Researcher: The target is a CBM3 domain-containing protein from Polyangium, possibly just one domain of it: MRYKASDTNATNAEIKPHFNVVNGSDASVSLSELTIRYYYTLEPNGSQSEVFHCDYAFVGCGKVSGAFMTTSGANADHYLQVSFSGADVLAPGQQSGEIQARYNKSDYASYDETNDYSFDPTKTSFTEWDRVTLYHNGTLVWGVEP

The starting design is an 80-residue minibinder: QLLNPDEDPIDSDEINELFEAARKSGLADYAAANAVIDFVNDGDVEGARALLRALSSPVRSILIRIFSKNPRKRAVLAGQ

Predicted structure:
């Protein structure tokens, strides 16, 4: 699982995590069986309702969905869950390609990313990052949950 | 190793420039810029074109530049 911070500014109205899923196994996997979690904290300022956007996806943004979930953990009271539709298959060693995710509060109030479990402003190019977790049919297959 | 290597991703600097300009222009342009991107990615070409016309010059110009570089999104510019 590879991640980059497309915007390294830790105070921002838009959170912009980018992903590239790599099949590191020796078996083919359907992209639609994979989900990604990006863990963050939701500050009490502004709206607590959030909106997901896909700016670009190599597989097509029409195949990419985001949902907002609550959780409990160090520097994580929420996560963005990114999921996929369609028939795309990742052969062993194959990559999904770039996924440019973005989310905002419905009233565009700012986030503070300084304590977000999955945020790393040093990752300015796609880098393996174990604080962005990957699931195959709900089973953790990459990374460390908060 | 990519599933389809033929398309260029959006430049992160251009997305960041877009939302900086939208923040300076006001919440209406901020909301409209988000809606244009969402309509384009949902295939709602007419909705995207209508909102694109309503945006301010700096925000609109950046969106036109972004979409012109992406073959999947370039159709939004037709008839502009």
């Amino acid at each position: 699982m590879r991640y980059k911070a497309s915007d390294t500014n830790a105070t921002n109205a838009e959170i912009k995590p980018h992903f590239n899923v790599v099949n590191g196994s020796d078996a083919s996997v359907s992209l639609s069986e994979l989900t990604i979690r990006y863990y963050y904290t939701l500050e009490p300022n502004g709206s607590q309702s959030e909106v997901f956007h896909c700016d670009y996806a190599f597989v097509g943004c029409g195949k990419v969905s985001g949902a907002f979930m609550t959780t409990s953990g160090a520097n994580a009271d929420h996560y963005l869950q990114v999921s996929f539709s369609g028939a795309d298959v990742l052969a062993p060693g194959q990559q999904s390609g770039e996924i440019q995710a973005r989310y905002n509060k419905s009233d565009y109030a700012s986030y503070d990313e300084t304590n977000d479990y999955s945020f790393d402003p040093t990752k300015t190019s796609f880098t393996e990052w174990d604080r962005v977790t990957l699931y195959h049919n709900g089973t953790l297959v990459w990374g460390v949950e908060p | 190793q990519l599933l389809n290597p033929d398309e260029d991703p959006i430049d992160s600097d251009e997305i960041n420039e877009l939302f900086e300009a939208a923040r300076k222009s006001g919440l209406a342009d901020y909301a409209a810029a988000n809606a244009v991107i969402d309509f384009v990615n949902d295939g709602d070409v007419e909705g995207a074109r209508a909102l694109l016309r309503a945006l301010s010059s700096p925000v609109r110009s950046i969106l036109i530049r972004i979409f012109s570089k992406n073959p999947r999104k370039r159709a939004v510019l037709a008839g502009q």

How does it sit?

Modeller: All structures and binding outcomes here are computed predictions, not measurements. The binder's N-terminal loop lies along target Asp55, Tyr56 and Phe58. Its first helix reaches target Ser6, Glu14 and Arg102, while its second runs from target Tyr108 past His53 to Cys61.

Researcher: What happens with binder mutations alanine 31 to proline and asparagine 41 to proline? Ala31 rests on target Tyr108, and Asn41 hydrogen-bonds to the backbone of target Cys54.

Modeller: Predicted affinity decreases sharply, and no reliable pose emerges. Both sit in the second helix, which proline probably distorts because it cannot donate a backbone hydrogen bond.

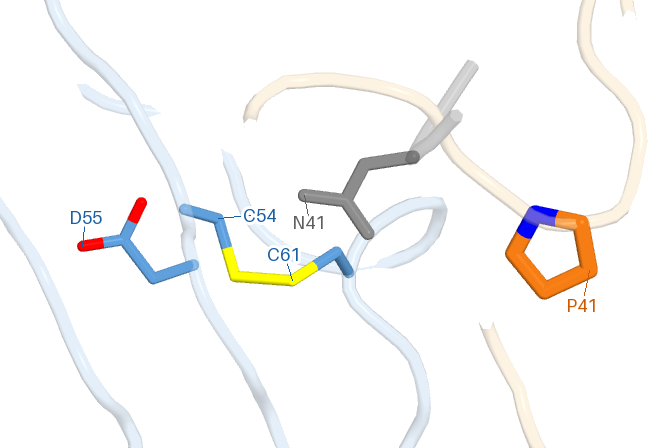
Asparagine 41 to proline, overlaid on the earlier pose, with the old side chain gray, the new one orange and target Cys54, Asp55 and Cys61 blue. Throughout, dashed lines are the polar contacts of just the one model drawn; the text counts only contacts that most of the models share.

Researcher: And proline 5 to glutamate with aspartate 8 to asparagine? These loop residues graze target Phe58 and Tyr56, respectively.

Modeller: This comes out ahead in the prediction, becoming the best design so far, so both mutations carry forward. Glu5 forms a backbone-to-backbone hydrogen bond with target Phe58 and lies against Val59 and Gly60, while Asn8 still only grazes target Tyr56. Binder Gln1 and Leu2 also gain contacts. Removing proline may help the loop settle, though neither mutation is isolated.

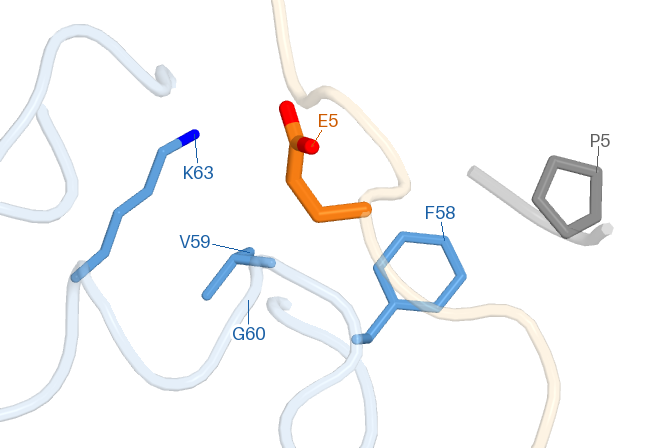
Proline 5 to glutamate in the new pose, beside target Phe58, Val59, Gly60 and Lys63.

Researcher: What about proline 9 to isoleucine and tyrosine 30 to leucine? Pro9 sits against target Tyr56; Tyr30 hydrogen-bonds to target Glu14 and touches Tyr108.

Modeller: The design falls far behind in the prediction, with no dependable placement. Proline's rigid ring may hold the loop against the target, but the two effects cannot be separated here.

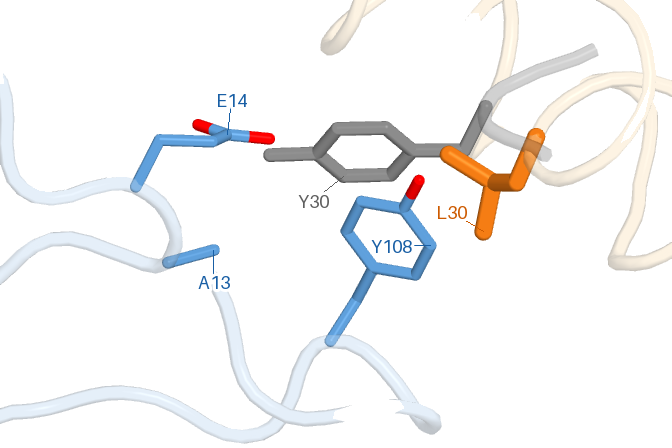
Tyrosine 30 to leucine near target Ala13, Glu14 and Tyr108.

Researcher: Suppose we take leucine 27 to tryptophan and isoleucine 37 to methionine. In the second helix, they touch target Tyr108 and Asp55, respectively.

Modeller: Predicted affinity decreases. Met37 still meets target Asp55, but Trp27 makes no lasting contact. Its large ring may fit poorly where leucine sat.

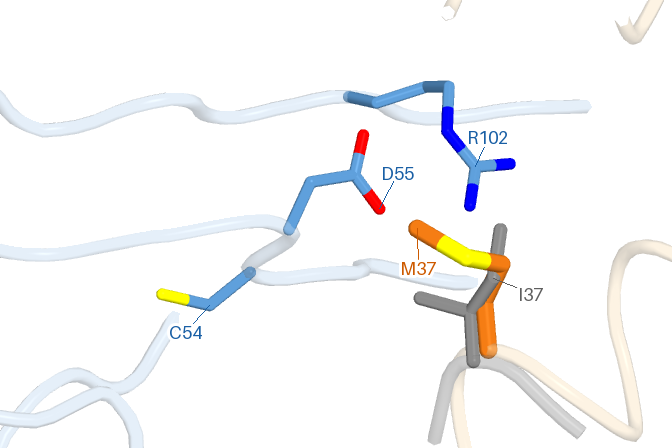
Isoleucine 37 to methionine near target Cys54, Asp55 and Arg102.

Researcher: How about glutamine 1 to tryptophan and asparagine 41 to aspartate? Gln1 pairs backbones with target Val89, and Asn41 hydrogen-bonds to the backbone of target Cys54 and Asp55.

Modeller: There is a large decrease in predicted affinity, and the pose is uncertain. Aspartate lacks asparagine's side-chain donor and brings negative charge near target Asp55, a plausible cause, though Trp1 may contribute.

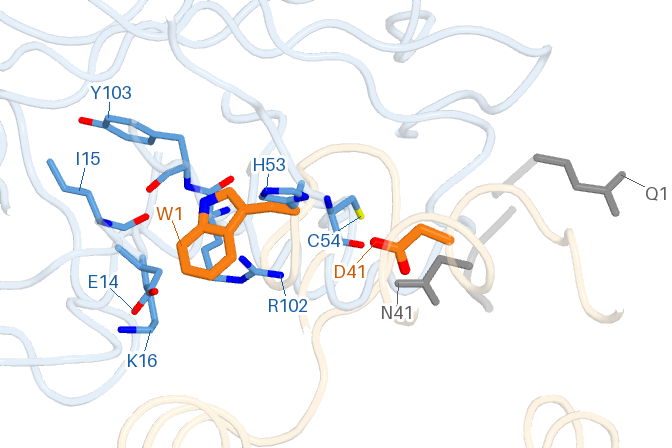
Asparagine 41 to aspartate and glutamine 1 to tryptophan, overlaid on the earlier pose, with target residues including His53, Cys54 and Arg102.

Researcher: What if leucine 2 to proline accompanies tyrosine 30 to leucine? Leu2 nestles among target Phe58, Leu90 and their neighbors, and Tyr30 meets target Glu14 and Tyr108.

Modeller: Predicted affinity is essentially unchanged, and the best design so far stays. Pro2 loses its hold, as do nearby backbone bonds. Leu30 keeps target Tyr108 but loses Glu14, and binder Ile15 gains target Asp55. The lost contacts seem dispensable here, which makes Ile9 the likelier problem in the earlier pairing.

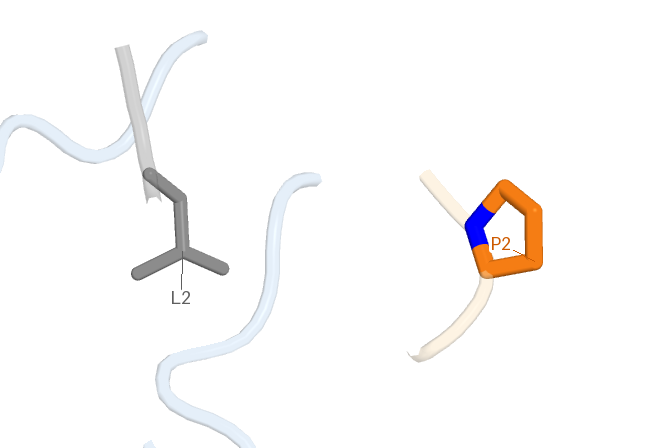
Leucine 2 to proline in the new pose, with no target residue near enough to draw.

Researcher: And proline 9 to lysine with phenylalanine 19 to glycine? Pro9 touches target Tyr56, while Phe19, in the first helix, covers target Glu14 and Arg102.

Modeller: It comes out far behind in the prediction, without a trustworthy pose. Glycine removes a broad packing surface and tends to destabilize helices, while lysine may loosen the loop. Either could be responsible.

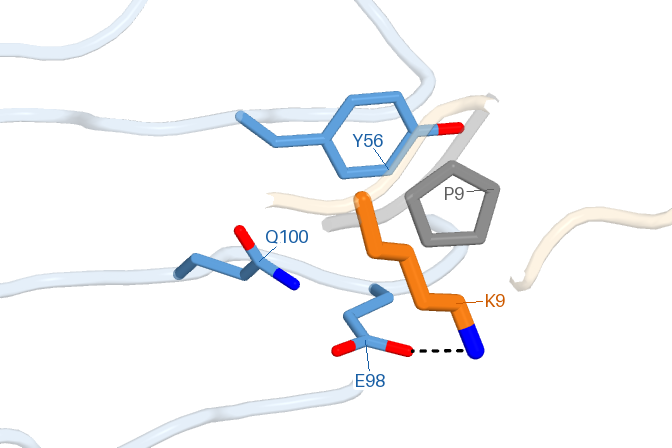
Proline 9 to lysine near target Tyr56, Glu98 and Gln100.

Researcher: What do glutamate 5 to glutamine and aspartate 6 to serine do? Both original residues pair backbones with target Phe58, and Asp6 also touches target Tyr56.

Modeller: Predicted affinity decreases. Neither replacement stays in contact, and binder Gln1 and Leu2 lose interactions too. The side chains may influence the loop's shape, but the contacts alone don't explain the cost, since a similar release was tolerated earlier.

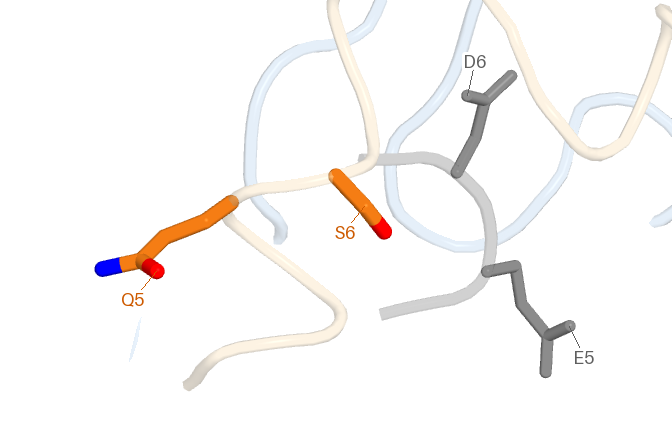
Glutamate 5 to glutamine and aspartate 6 to serine in the new pose, with no target residue within drawing range.

Researcher: Consider asparagine 16 to alanine and asparagine 34 to glutamine. Asn16 hydrogen-bonds to the backbone of target Ser6, and Asn34 to target His53 and Arg102.

Modeller: Predicted affinity decreases greatly, and no convincing complex forms. Alanine has no side-chain hydrogen bonds to offer, and glutamine's extra carbon may misplace the amide. Their shares are unknown.

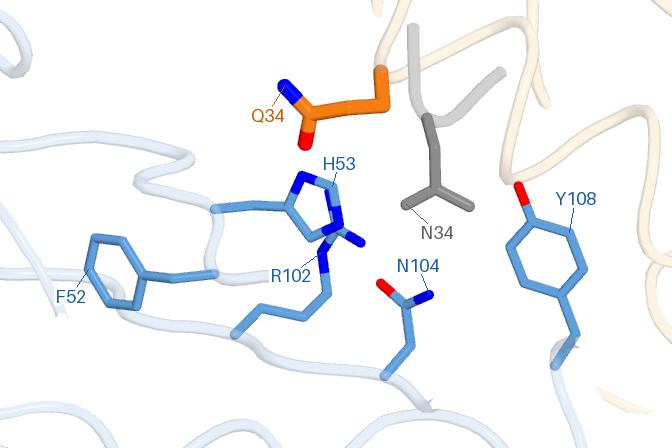
Asparagine 34 to glutamine, overlaid on the earlier pose, near target His53, Arg102, Asn104 and Tyr108.

Researcher: What about glutamate 5 to aspartate and phenylalanine 19 to isoleucine? Glu5 runs along target Phe58 to Gly60, and Phe19 lies over target Glu14 and Arg102.

Modeller: The prediction puts it far behind. Asp5 keeps the backbone bond but loses target Val59; Ile19 keeps target Glu14 but loses Arg102. A flat aromatic ring may suit that arginine better than isoleucine or glycine does, although Asp5 could also matter.

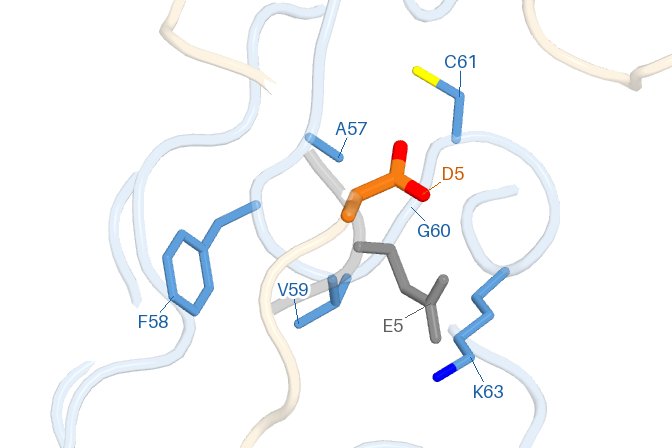
Glutamate 5 to aspartate beside the target stretch from Ala57 to Cys61, and Lys63.

Researcher: And leucine 2 to lysine with isoleucine 10 to serine? Leu2 sits by target Phe58 and Leu90; Ile10 leans on target Asp55, with its backbone bonded to Gln100.

Modeller: Predicted affinity decreases steeply, leaving the pose unresolved. Since position 2 tolerated proline, suspicion falls on losing isoleucine's nonpolar bulk, though lysine's charge could also hurt.

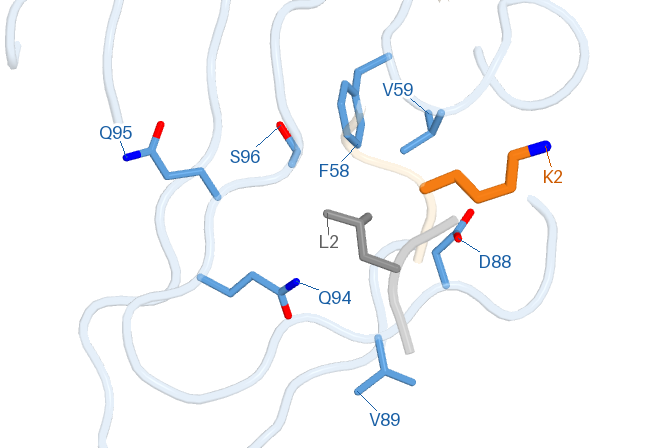
Leucine 2 to lysine, overlaid on the earlier pose, near target Phe58, Val59, Asp88 and Gln94.

Researcher: How does isoleucine 10 to glutamine fare with lysine 73 to tyrosine? Ile10 contacts target Asp55 and Gln100, while Lys73, in a later helix, just brushes target Asp55.

Modeller: It lands far behind in the prediction, with no clear binding position. Both polar replacements at position 10 suggest a preference for nonpolar packing, but removing positive charge near target Asp55 may also count.

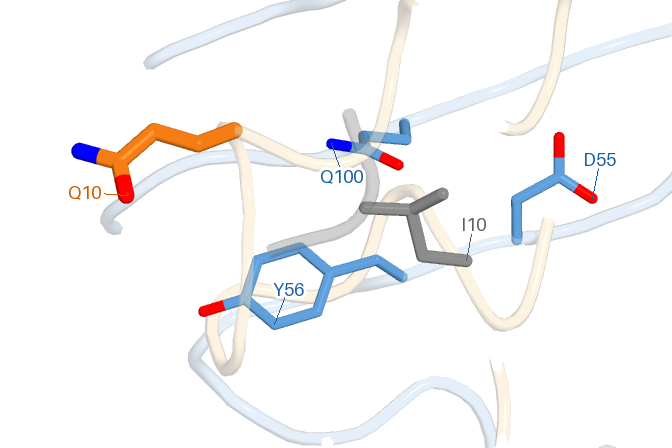
Isoleucine 10 to glutamine, overlaid on the earlier pose, near target Asp55, Tyr56 and Gln100.

Researcher: What about glutamate 7 to aspartate and alanine 31 to arginine? Glu7 grazes target Tyr56, and Ala31 rests on target Tyr108.

Modeller: Predicted affinity increases, making this the best design so far, and both mutations are kept. Asp7's backbone hydrogen-bonds to target Tyr56, and Arg31 reaches the backbone of target Ser106. Binder Asp6 gains target Ala57 and binder Arg23 gains target Tyr108, while some N-terminal contacts go. Arginine's length and donors plausibly suit that target loop, but either mutation could drive the gain.

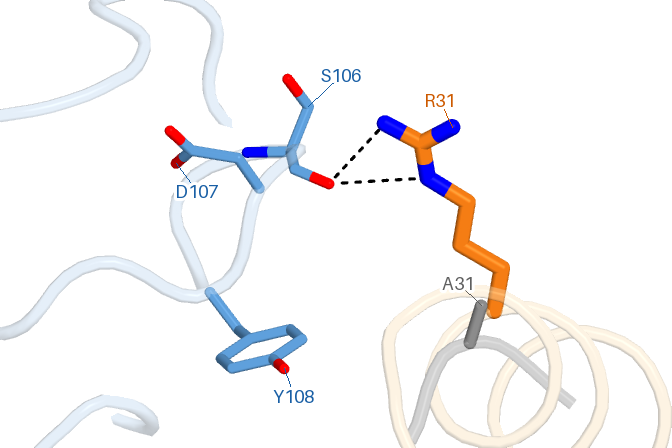
Alanine 31 to arginine beside target Ser106, Asp107 and Tyr108.

Researcher: From there, what about proline 9 to lysine and alanine 78 to glutamate? Pro9 touches target Tyr56 and Glu98; Ala78 has no regular target contact.

Modeller: Predicted affinity decreases substantially. Lys9 keeps target Tyr56 and forms a salt bridge with Glu98, while Glu78 stays clear. However, binder Asp6, Asp7 and Arg23 lose their recently gained hydrogen bonds. The new contacts may not compensate for a more flexible loop.

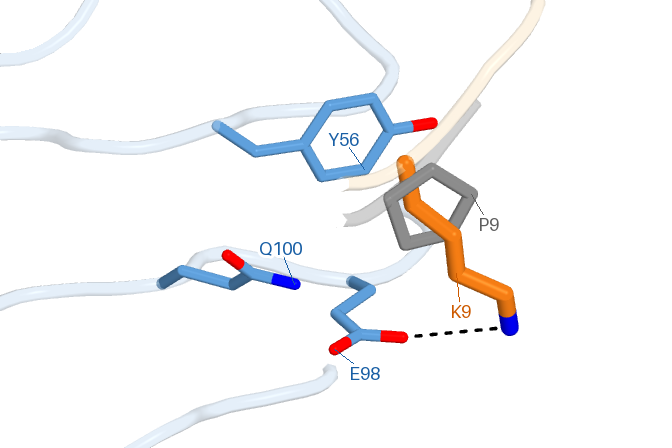
Proline 9 to lysine beside target Tyr56, Glu98 and Gln100.

Researcher: And tyrosine 30 to alanine with lysine 73 to leucine? Tyr30 meets target Glu14, Asn104 and Tyr108, and Lys73 brushes target Asp55.

Modeller: This comes out far behind in the prediction and cannot be placed reliably. Leucine was tolerated once at position 30, so alanine may simply be too small. Losing Lys73's charge is another possibility.

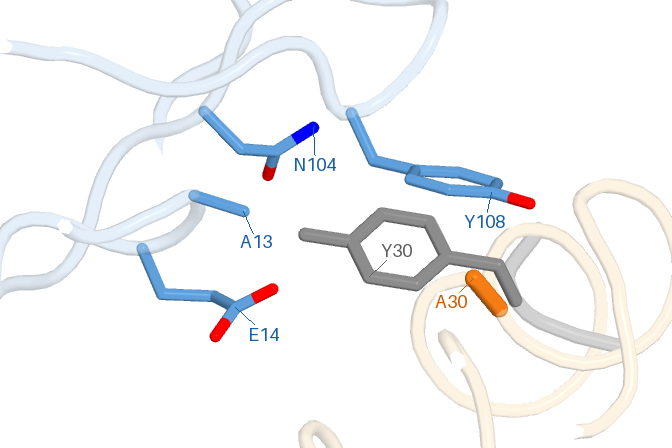
Tyrosine 30 to alanine, overlaid on the earlier pose, near target Ala13, Glu14, Asn104 and Tyr108.

Researcher: What about aspartate 6 to glutamate and glutamate 14 to aspartate? Asp6 touches target Tyr56 and bonds to Ala57's backbone; the binder's Glu14 makes no consistent contact.

Modeller: A large decrease in predicted affinity follows. Neither replacement holds the target, and binder Glu5 and Arg23 lose backbone bonds. Aspartate's length and charge may suit position 6, though aspartate at 14 could also weaken the helix.

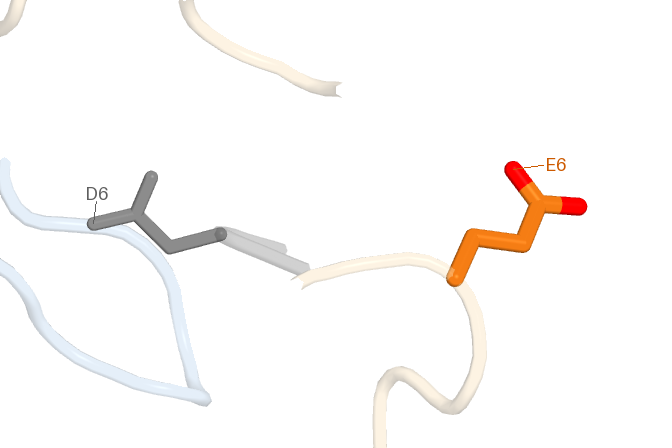
Aspartate 6 to glutamate in the new pose, with no target residue close enough to show.

Researcher: Suppose proline 9 to lysine comes with phenylalanine 39 to tyrosine. Pro9 meets target Tyr56 and Glu98, and Phe39 is off the interface.

Modeller: Predicted affinity decreases heavily. Lys9 again bridges to target Glu98 and Tyr39 stays clear, while binder Glu5 loses target Phe58 and Val59. Lys9 is never tested alone, but the same result with different partners points to losing the proline.

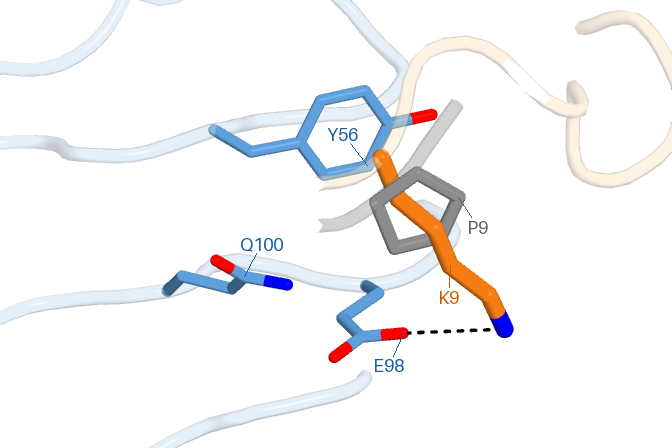
Proline 9 to lysine with target Tyr56, Glu98 and Gln100.

Researcher: And glutamine 1 to isoleucine with asparagine 4 to valine? Gln1 grazes target Asp88 and Gln94, and Asn4 rests on target Phe58.

Modeller: The design is far behind in the prediction. Neither new residue stays on the target, and binder Leu2 and Glu5 lose target Phe58. Branched side chains may reshape the loop, but the contacts don't account for so large a drop.

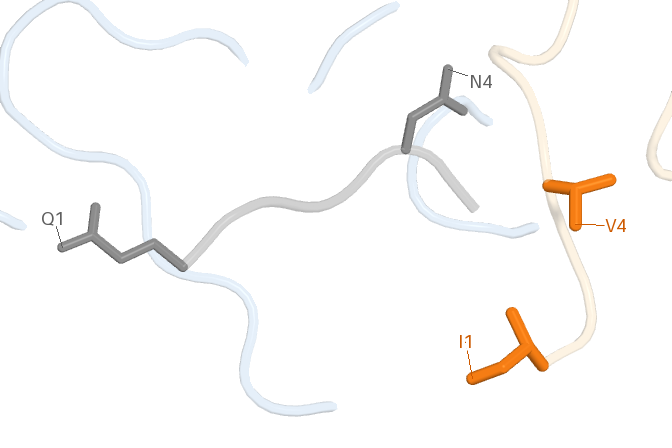
Asparagine 4 to valine and glutamine 1 to isoleucine in the new pose, with no target residue near enough to appear.

Researcher: Which design is best overall?

Modeller: It combines proline 5 to glutamate, glutamate 7 to aspartate, aspartate 8 to asparagine and alanine 31 to arginine. Its predicted affinity is far above the start's, and its interface is confidently modelled. The sequence is: QLLNEDDNPIDSDEINELFEAARKSGLADYRAANAVIDFVNDGDVEGARALLRALSSPVRSILIRIFSKNPRKRAVLAGQ

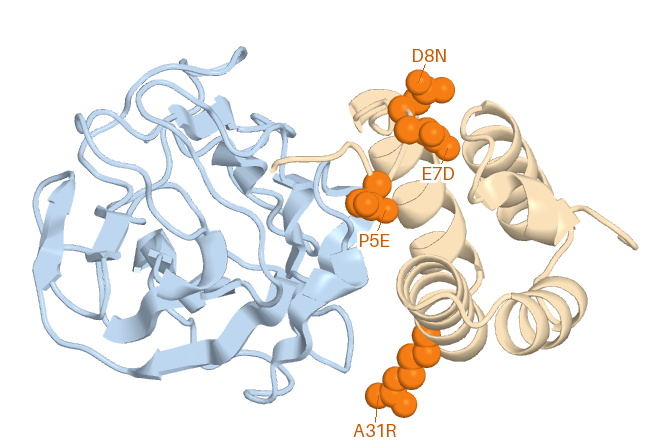
The final complex, with the target pale blue, the binder pale orange and side chains that differ from the start as orange spheres.

Researcher: What does this target want from a binder?

Modeller: With the caution that all mutations came in pairs, the predictions favor a loop that hydrogen-bonds along target Tyr56 to Phe58, using binder Glu5, Asp6 and Asp7, followed by rigid Pro9 and nonpolar Ile10. On the binder's helices, they favor aromatic Phe19 over target Arg102, Leu27 and a sizeable residue at 30 against target Tyr108, and a long donor such as Arg31 toward target Ser106. Short neutral amides at binder positions 34 and 41 suit target His53 and the Cys54 backbone. The predictions argue against prolines in the second helix, negative charge at 41, polar residues at 10, shrinking Phe19, and trading Pro9 for a salt bridge.